# Side-chain chemistry at an antibody interface with a DUF4926 protein

A surface that mixes carboxylates with aliphatic side chains poses a double problem: a binder must cover the nonpolar groups while compensating any charge it removes from water. The DUF4926 domain-containing protein from Sandarakinorhabdus presented such a site, spread over strands and loops, to an antibody Fv. All structures and effects described here were computational predictions, evaluated at the interface rather than measured.

Target sequence: MNIAHFSARHRATPAELDSVRLRVDVVADGITIPAGAEGVVVAVYGDGKACEVEFIAPVHAVVTVELSQIA

Starting Fv: VH: EVQLQQSGAEIVRSGASVKLSCAASGFTFTSYTMHWVKQRPEQGLEWIGWIRIISGSTAYAPKFQGKATMTADTSSNTAYLQLSRLTSEDTAVYFCNGVRRISVNEYYNYWGQGTTLTVSS VL: DVLMTQTPLSLPVSLGDQASISCRSSQSLQTSNGISYLEWYLQKPGQSPKLLIYKASNRYSGVPDRFSGSGSGTDFTLKISRVEAEDLGVYYCFQTFQLPLTFGGGTKLEIK

Backbone model:
Amino acid sequence: MNIAHFSARHRATPAELDSVRLRVDVVADGITIPAGAEGVVVAVYGDGKACEVEFIAPVHAVVTVELSQIA
Amino acid sequence: EVQLQQSGAEIVRSGASVKLSCAASGFTFTSYTMHWVKQRPEQGLEWIGWIRIISGSTAYAPKFQGKATMTADTSSNTAYLQLSRLTSEDTAVYFCNGVRRISVNEYYNYWGQGTTLTVSS
Amino acid sequence: DVLMTQTPLSLPVSLGDQASISCRSSQSLQTSNGISYLEWYLQKPGQSPKLLIYKASNRYSGVPDRFSGSGSGTDFTLKISRVEAEDLGVYYCFQTFQLPLTFGGGTKLEIK
């Protein structure tokens, strides 16, 4: 991964209620939520390195993600 | 205060298309997911799909894939439902339903008043 | 698709009675975190549906405390502790757990 691609994949910590999109697949309740899925930030952890994101498809789930996993 | 004002009743010929509208008054239109719901006179409620206003992303119930197209215009705060190849089965009331999360535990959930569509032969 | 089955289809009551409406889903609506994504709506004659309960048991803003929701997984109940005239209409359960989102068939609450 070159610096330009790396920079484009690292974003500033999102705010609560921001829309975000997965860069990678994550698993919730045994079901893969695929890269590209849209979610809403519902909490930001105090270290600013992770957040909880609500996805409503393909299943409704709240998933802890790292900033590198979202765009 | 948020209001969803839907377009007026429509009578449209079988085989044609129609575009129904749902206009939101409020400054947070882009924060909403807009659902569309169909209700035929002798039947209950059917979920058509949703559109995430900020991105334009959609999901449709399989029954409405290819029948319904949802779009939104953020400059006019209006969501649209287009129905194609109309048949008598499309005669119904169509509701828009705007949903927005405002905190971990709270949502706004607003409904338009419904638009009656009658498909004539 | 998740099939939502409501019982009864019609529930005649006298004003002041307790009413109880059942909704069953063909699959669990519950996440690993224990949240069940089940909503209850009331549609009065000539009106749009109105949200009463979300996440199985949370009352929506402005909904009287005589309405309560319970259940998890696949079996859900809406209770009205003392039915008032404005409570008459058709009640729908609605799952928001999995696409496509699906309604129950409805339960009509009406006067005996």

Binder residues are labelled HC (heavy chain) or LC (light chain) and numbered sequentially along each chain; unlabelled residues belong to the target. Each step modified the incumbent, the best design up to that point.

## The heavy-chain loops and their surroundings

The first step combined HC Arg101→Tyr with LC Thr31→Tyr/Gln98→Lys. The CDR-H3 arginine had formed a salt bridge with Glu54 and rested against Leu17 and Val42, while LC Thr31 grazed Asp29 and His60, and LC Gln98 grazed Pro58 and Val59. Together, the edits were predicted to impair binding. No reliable pose emerged; loss of the salt bridge was a plausible cause, but could not be separated from the other changes.

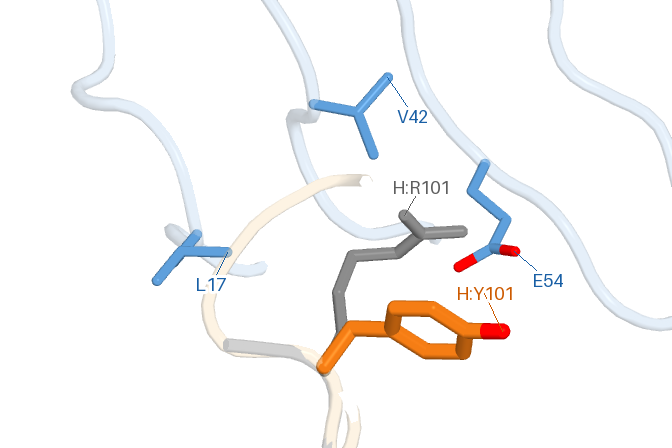
HC Arg101→Tyr overlaid on the earlier pose, with the old side chain gray, the new one orange, and target Leu17, Val42 and Glu54 blue. Here and below, any dashes link polar atoms that lie close in one sampled model; the discussion ignores those that don't recur across predictions.

HC Glu106→Asp shortened a CDR-H3 residue that had no persistent target contact. In the model, this variant performed about on par with the incumbent, which was retained. The aspartate likewise found no partner, and a hydrogen bond from HC Tyr107 to Glu54 disappeared at little apparent cost.

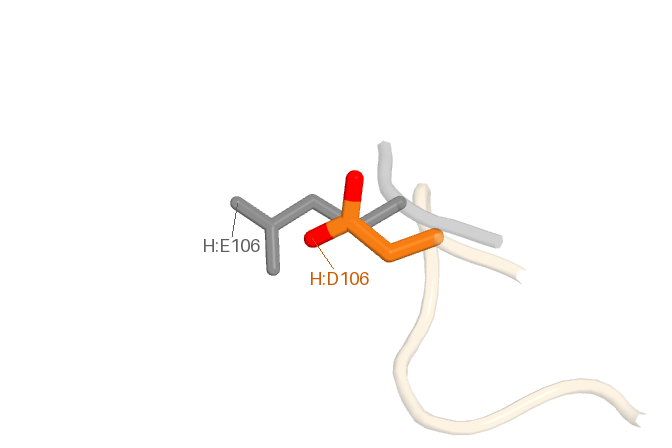
HC Glu106→Asp, with no target residue near enough to draw.

HC Trp50→Leu replaced the CDR-H2 indole that lay against Ile56. Predicted affinity was lower than the incumbent's. The complex could not be placed with confidence, perhaps because leucine was too small to cover that nonpolar patch.

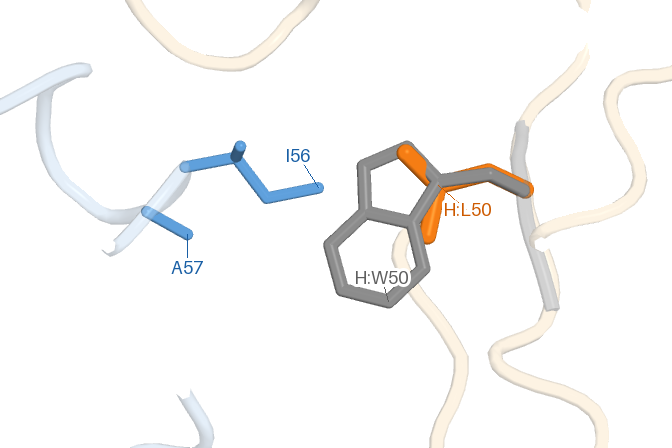
HC Trp50→Leu overlaid on the earlier pose, beside Ile56 and Ala57.

## CDR-L3 and the surrounding loops

The next step joined HC Ile54→His/Tyr108→Glu with LC Phe97→Lys. HC Ile54 had brushed Ser19 and Glu38, HC Tyr108 had no lasting contact, and LC Phe97 shared a backbone hydrogen bond with His60. On assessment, the binder was predicted to outperform the incumbent, and all three edits were carried forward. The histidine hydrogen-bonded to Glu38 and packed against it, although HC Arg52 lost packing and HC Ser57 a hydrogen bond there. The lysine kept the backbone bond, added another to the His60 backbone, touched Val59 and formed a salt bridge with Asp29, which lost a hydrogen bond from LC Ser32. Better pairing with either carboxylate may have contributed.

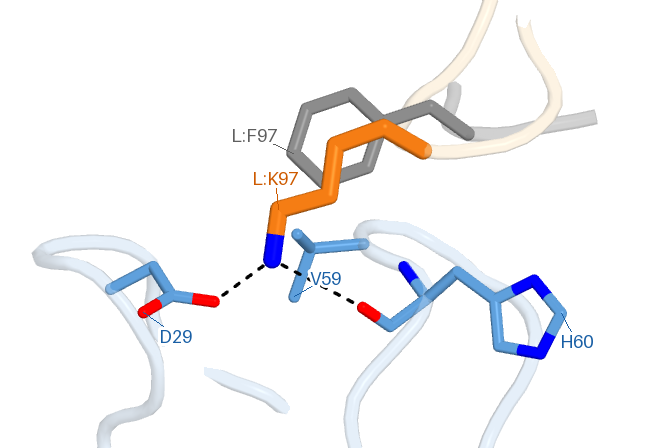
LC Phe97→Lys with Asp29, Val59 and His60.

LC Gln98→Tyr altered the neighbouring residue, which now lay against Val59. This single edit was predicted to improve binding greatly, and the variant became the incumbent. The tyrosine reached Ile31 as well as Val59, suggesting that a broad ring suited this aliphatic pair better than an amide did. Elsewhere, LC Tyr37 gained a hydrogen bond to Glu54, while LC Leu99 lost its Ala57 contact and a backbone bond with Pro58.

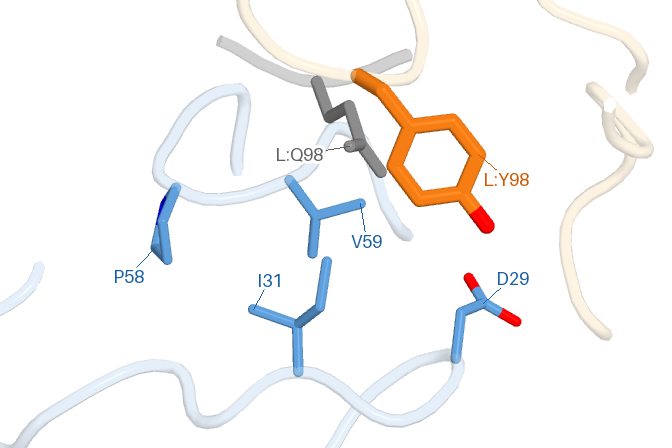
LC Gln98→Tyr with Asp29, Ile31, Pro58 and Val59.

HC Arg101→Lys was then combined with LC Gln30→Asn/Tyr37→Arg. The arginine had engaged Glu54 and Val40, the glutamine had skimmed Asp29, and the tyrosine had bonded to Glu54 while leaning on His60. Against the target, the modelled variant performed far worse than the incumbent. It had no dependable pose, so keeping a positive charge at HC 101 was apparently insufficient alongside these other edits.

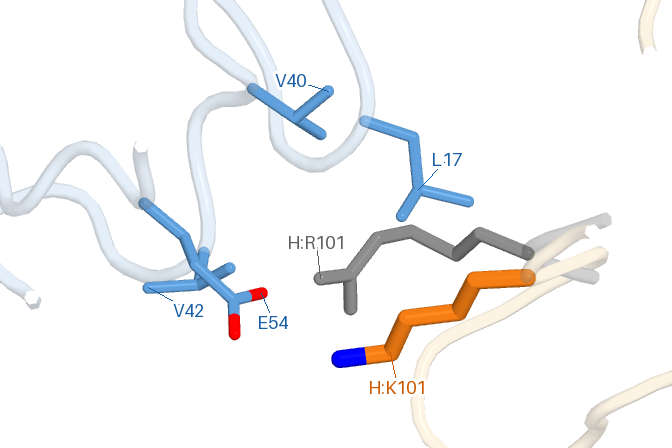
HC Arg101→Lys overlaid on the earlier pose, with Leu17, Val40, Val42 and Glu54.

HC Ser31→Asp, at a position without steady contacts, accompanied LC Lys97→Phe/Tyr98→Gln, which reverted the residues holding Asp29, Ile31, Val59 and His60. Computed affinity fell far below the incumbent's. The aspartate remained unengaged, the phenylalanine kept only the backbone bond with His60, and the glutamine scarcely reached Pro58 and Val59. Losing both the salt bridge and the tyrosine packing probably outweighed the contacts regained elsewhere with Glu38 and Asp29.

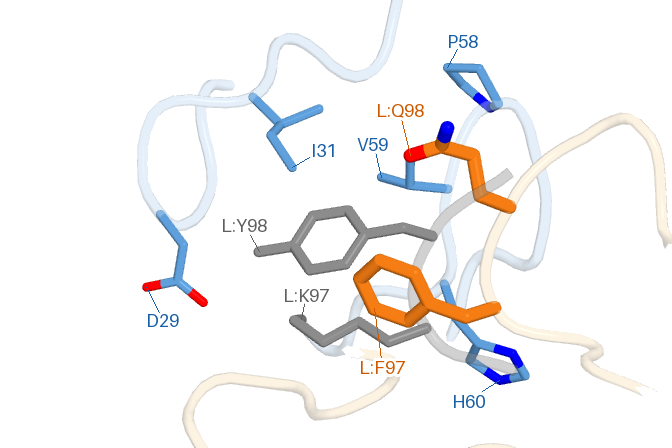
LC Lys97→Phe/Tyr98→Gln with Asp29, Ile31, Pro58, Val59 and His60.

HC Glu106→Asp returned alongside LC Ser32→Arg/Leu99→Tyr. The glutamate still lacked a partner, the serine lightly touched Val62, and the leucine rested on Pro58. The resulting binder outperformed the incumbent in the prediction and replaced it. LC Tyr99 spread across Ile56, Ala57 and Pro58 and hydrogen-bonded to the Ile56 backbone, while LC Tyr37 lost its bond to Glu54. Neither of the other new residues made steady contact. The wider packing offered a plausible explanation, although the tyrosine was never tested alone.

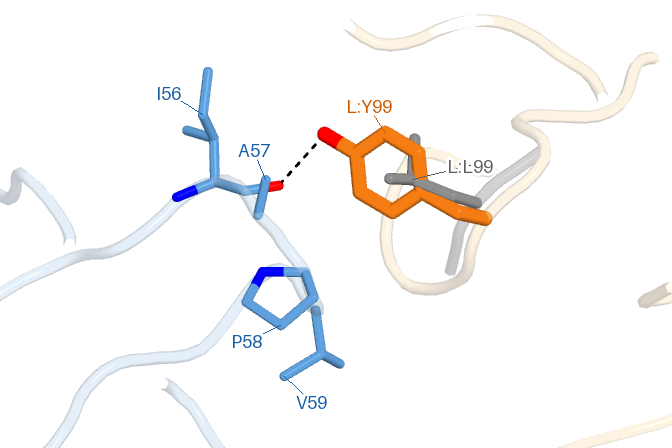
LC Leu99→Tyr with Ile56, Ala57, Pro58 and Val59.

## Contacts along the Glu54–Val62 segment

LC Tyr37→Leu exchanged the CDR-L1 ring that lay against His60. The edit was predicted to impair binding severely. No credible pose remained, possibly because a short, branched side chain could not reproduce aromatic packing against the imidazole.

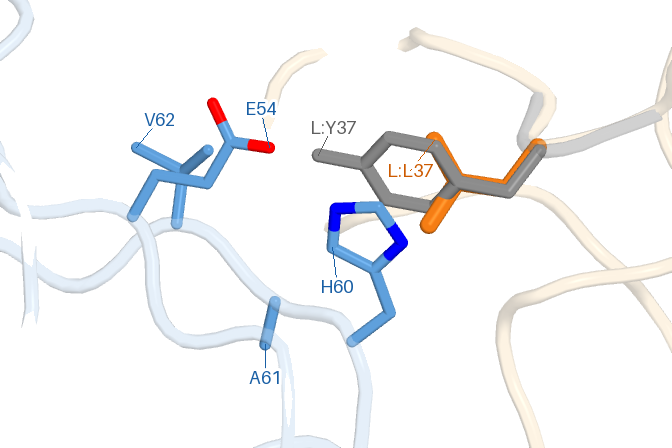
LC Tyr37→Leu overlaid on the earlier pose, with Glu54, His60, Ala61 and Val62.

HC Arg52→Thr/Arg101→Leu with LC Tyr99→Val replaced the salt-bridge partners of Glu38 and Glu54, respectively, and the ring covering Ile56 to Pro58. This variant fared far worse than the incumbent in the model. Its placement was uncertain, and lost charge pairing, reduced packing or both could have been responsible.

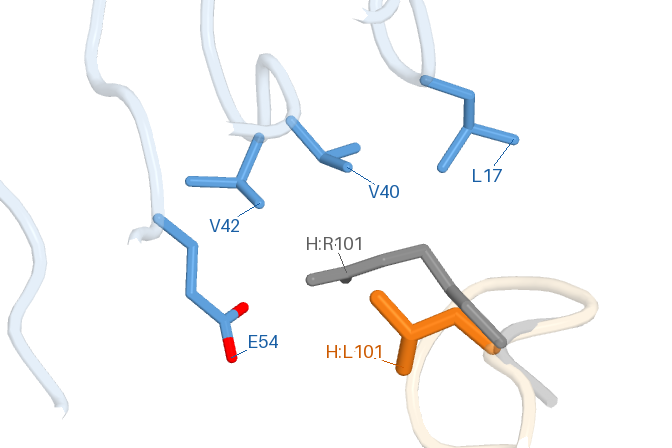
HC Arg101→Leu overlaid on the earlier pose, with Leu17, Val40, Val42 and Glu54.

LC Lys97→Phe, now made alone, replaced the residue linking Asp29 and the His60 backbone. Expected affinity was much lower than the incumbent's. No pose was well defined even with LC Tyr98 present, suggesting that the lysine's charge pairing mattered in its own right.

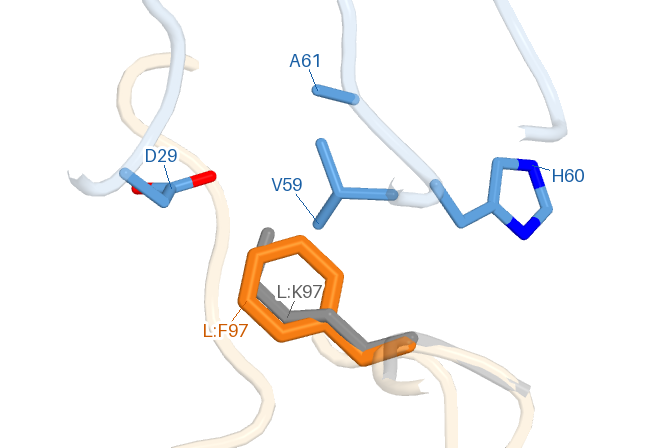
LC Lys97→Phe overlaid on the earlier pose, with Asp29, Val59, His60 and Ala61.

LC Asn33→Phe enlarged a CDR-L1 residue that sat against Val62. When assessed, the binder was predicted to underperform the incumbent by a wide margin. Without a trustworthy pose, contacts could not explain this, although the ring may have been too bulky for the space.

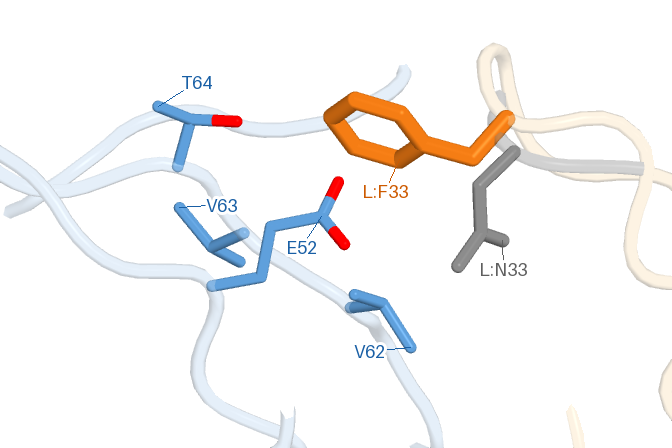
LC Asn33→Phe with Glu52, Val62, Val63 and Thr64.

## The carboxylates and their nonpolar neighbours

HC Arg52→Leu/Arg101→Leu with LC Tyr99→Asp again replaced the partners of Glu38, Glu54 and the Ile56–Pro58 stretch. By the calculation, these edits greatly weakened binding. The pose shifted: HC Leu52 met Gly36 and Ala37, HC Leu101 lay against Val40, Glu54 and Ile56, and LC Asp99 only grazed Val59. HC His54 also lost its hydrogen bond to Glu38. Nonpolar contact seemingly failed to compensate for the missing salt bridges and tyrosine.

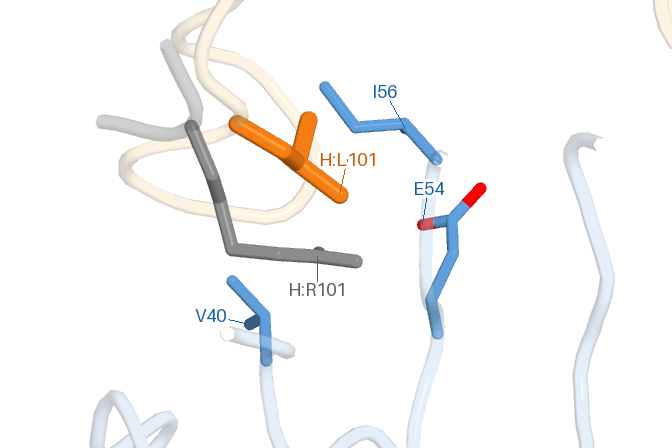
HC Arg101→Leu with Val40, Glu54 and Ile56, the earlier binder overlaid on the new pose.

HC Val104→Ile was combined with LC Thr96→Gln/Tyr98→Ala. The valine had touched Glu16 and Val42, the threonine's backbone had bonded to His60, and the tyrosine had covered Ile31 and Val59. Modelled performance was far worse than the incumbent's. The isoleucine added Leu17 and the glutamine preserved the backbone bond, but the alanine held no contact and LC Lys97 lost its packing against Asp29. Removal of the ring was a likely contributor, consistent with the earlier single edit at LC 98.

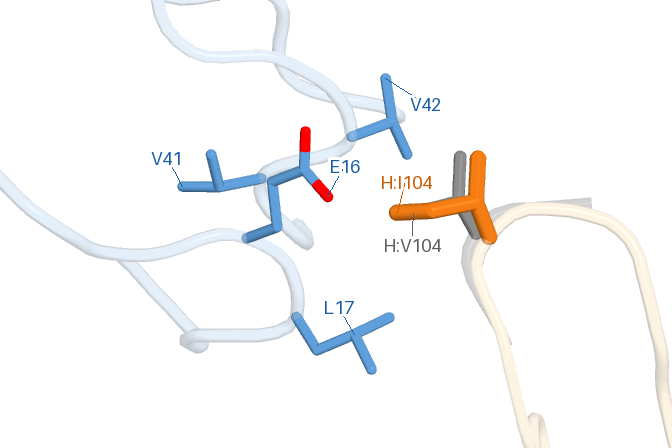
HC Val104→Ile with Glu16, Leu17, Val41 and Val42.

LC Lys97→Ser put a small polar residue in place of the partner of Asp29 and His60. Predicted affinity was far lower than the incumbent's. The pose was unresolved; serine, like phenylalanine, presumably suffered from offering Asp29 no countercharge.

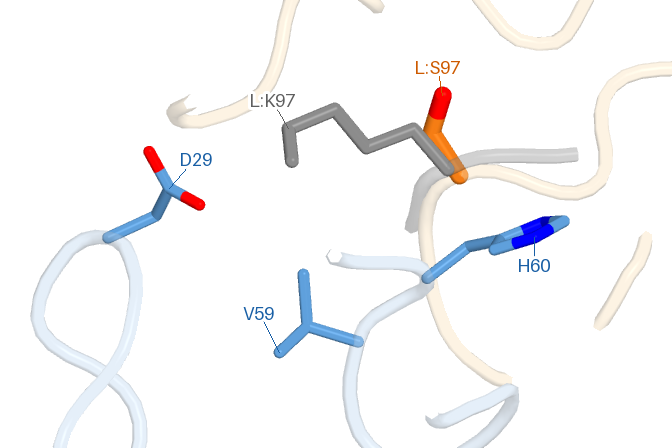
LC Lys97→Ser with Asp29, Val59 and His60.

## The interface as a whole

The best design carried HC Ile54→His/Glu106→Asp/Tyr108→Glu and LC Ser32→Arg/Phe97→Lys/Gln98→Tyr/Leu99→Tyr. Its interface was modelled with confidence, and its predicted binding was far better than that of the starting Fv.

Final Fv: VH: EVQLQQSGAEIVRSGASVKLSCAASGFTFTSYTMHWVKQRPEQGLEWIGWIRIHSGSTAYAPKFQGKATMTADTSSNTAYLQLSRLTSEDTAVYFCNGVRRISVNDYENYWGQGTTLTVSS VL: DVLMTQTPLSLPVSLGDQASISCRSSQSLQTRNGISYLEWYLQKPGQSPKLLIYKASNRYSGVPDRFSGSGSGTDFTLKISRVEAEDLGVYYCFQTKYYPLTFGGGTKLEIK

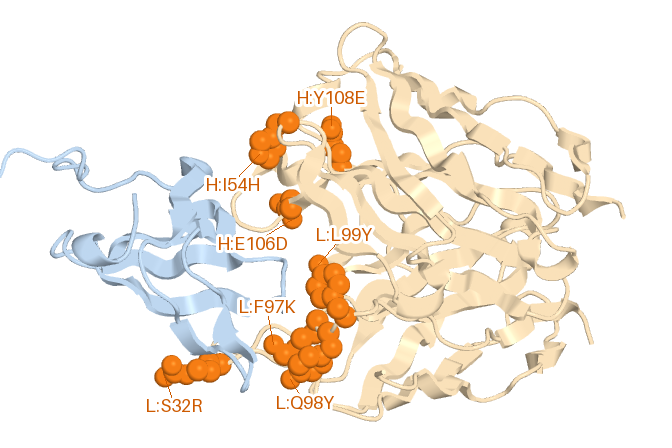
The final complex, with the target pale blue, the binder pale orange and side chains differing from the start as orange spheres.

The predictions favored long cations opposite the target's carboxylates and aromatic rings over its nonpolar patches. Single edits supported lysine at LC 97 for Asp29, tyrosine at LC 98 for Ile31 and Val59, tyrosine at LC 37 for His60, and tryptophan at HC 50 for Ile56. Evidence came only from combined edits for HC Arg52 and HC His54 at Glu38, HC Arg101 at Glu54, and LC Tyr99 along Ile56 to Pro58. The models tolerated either acidic residue at HC 106, but disfavored neutralizing the salt-bridging residues, shrinking the contacting rings, or placing a bulky phenylalanine at LC 33.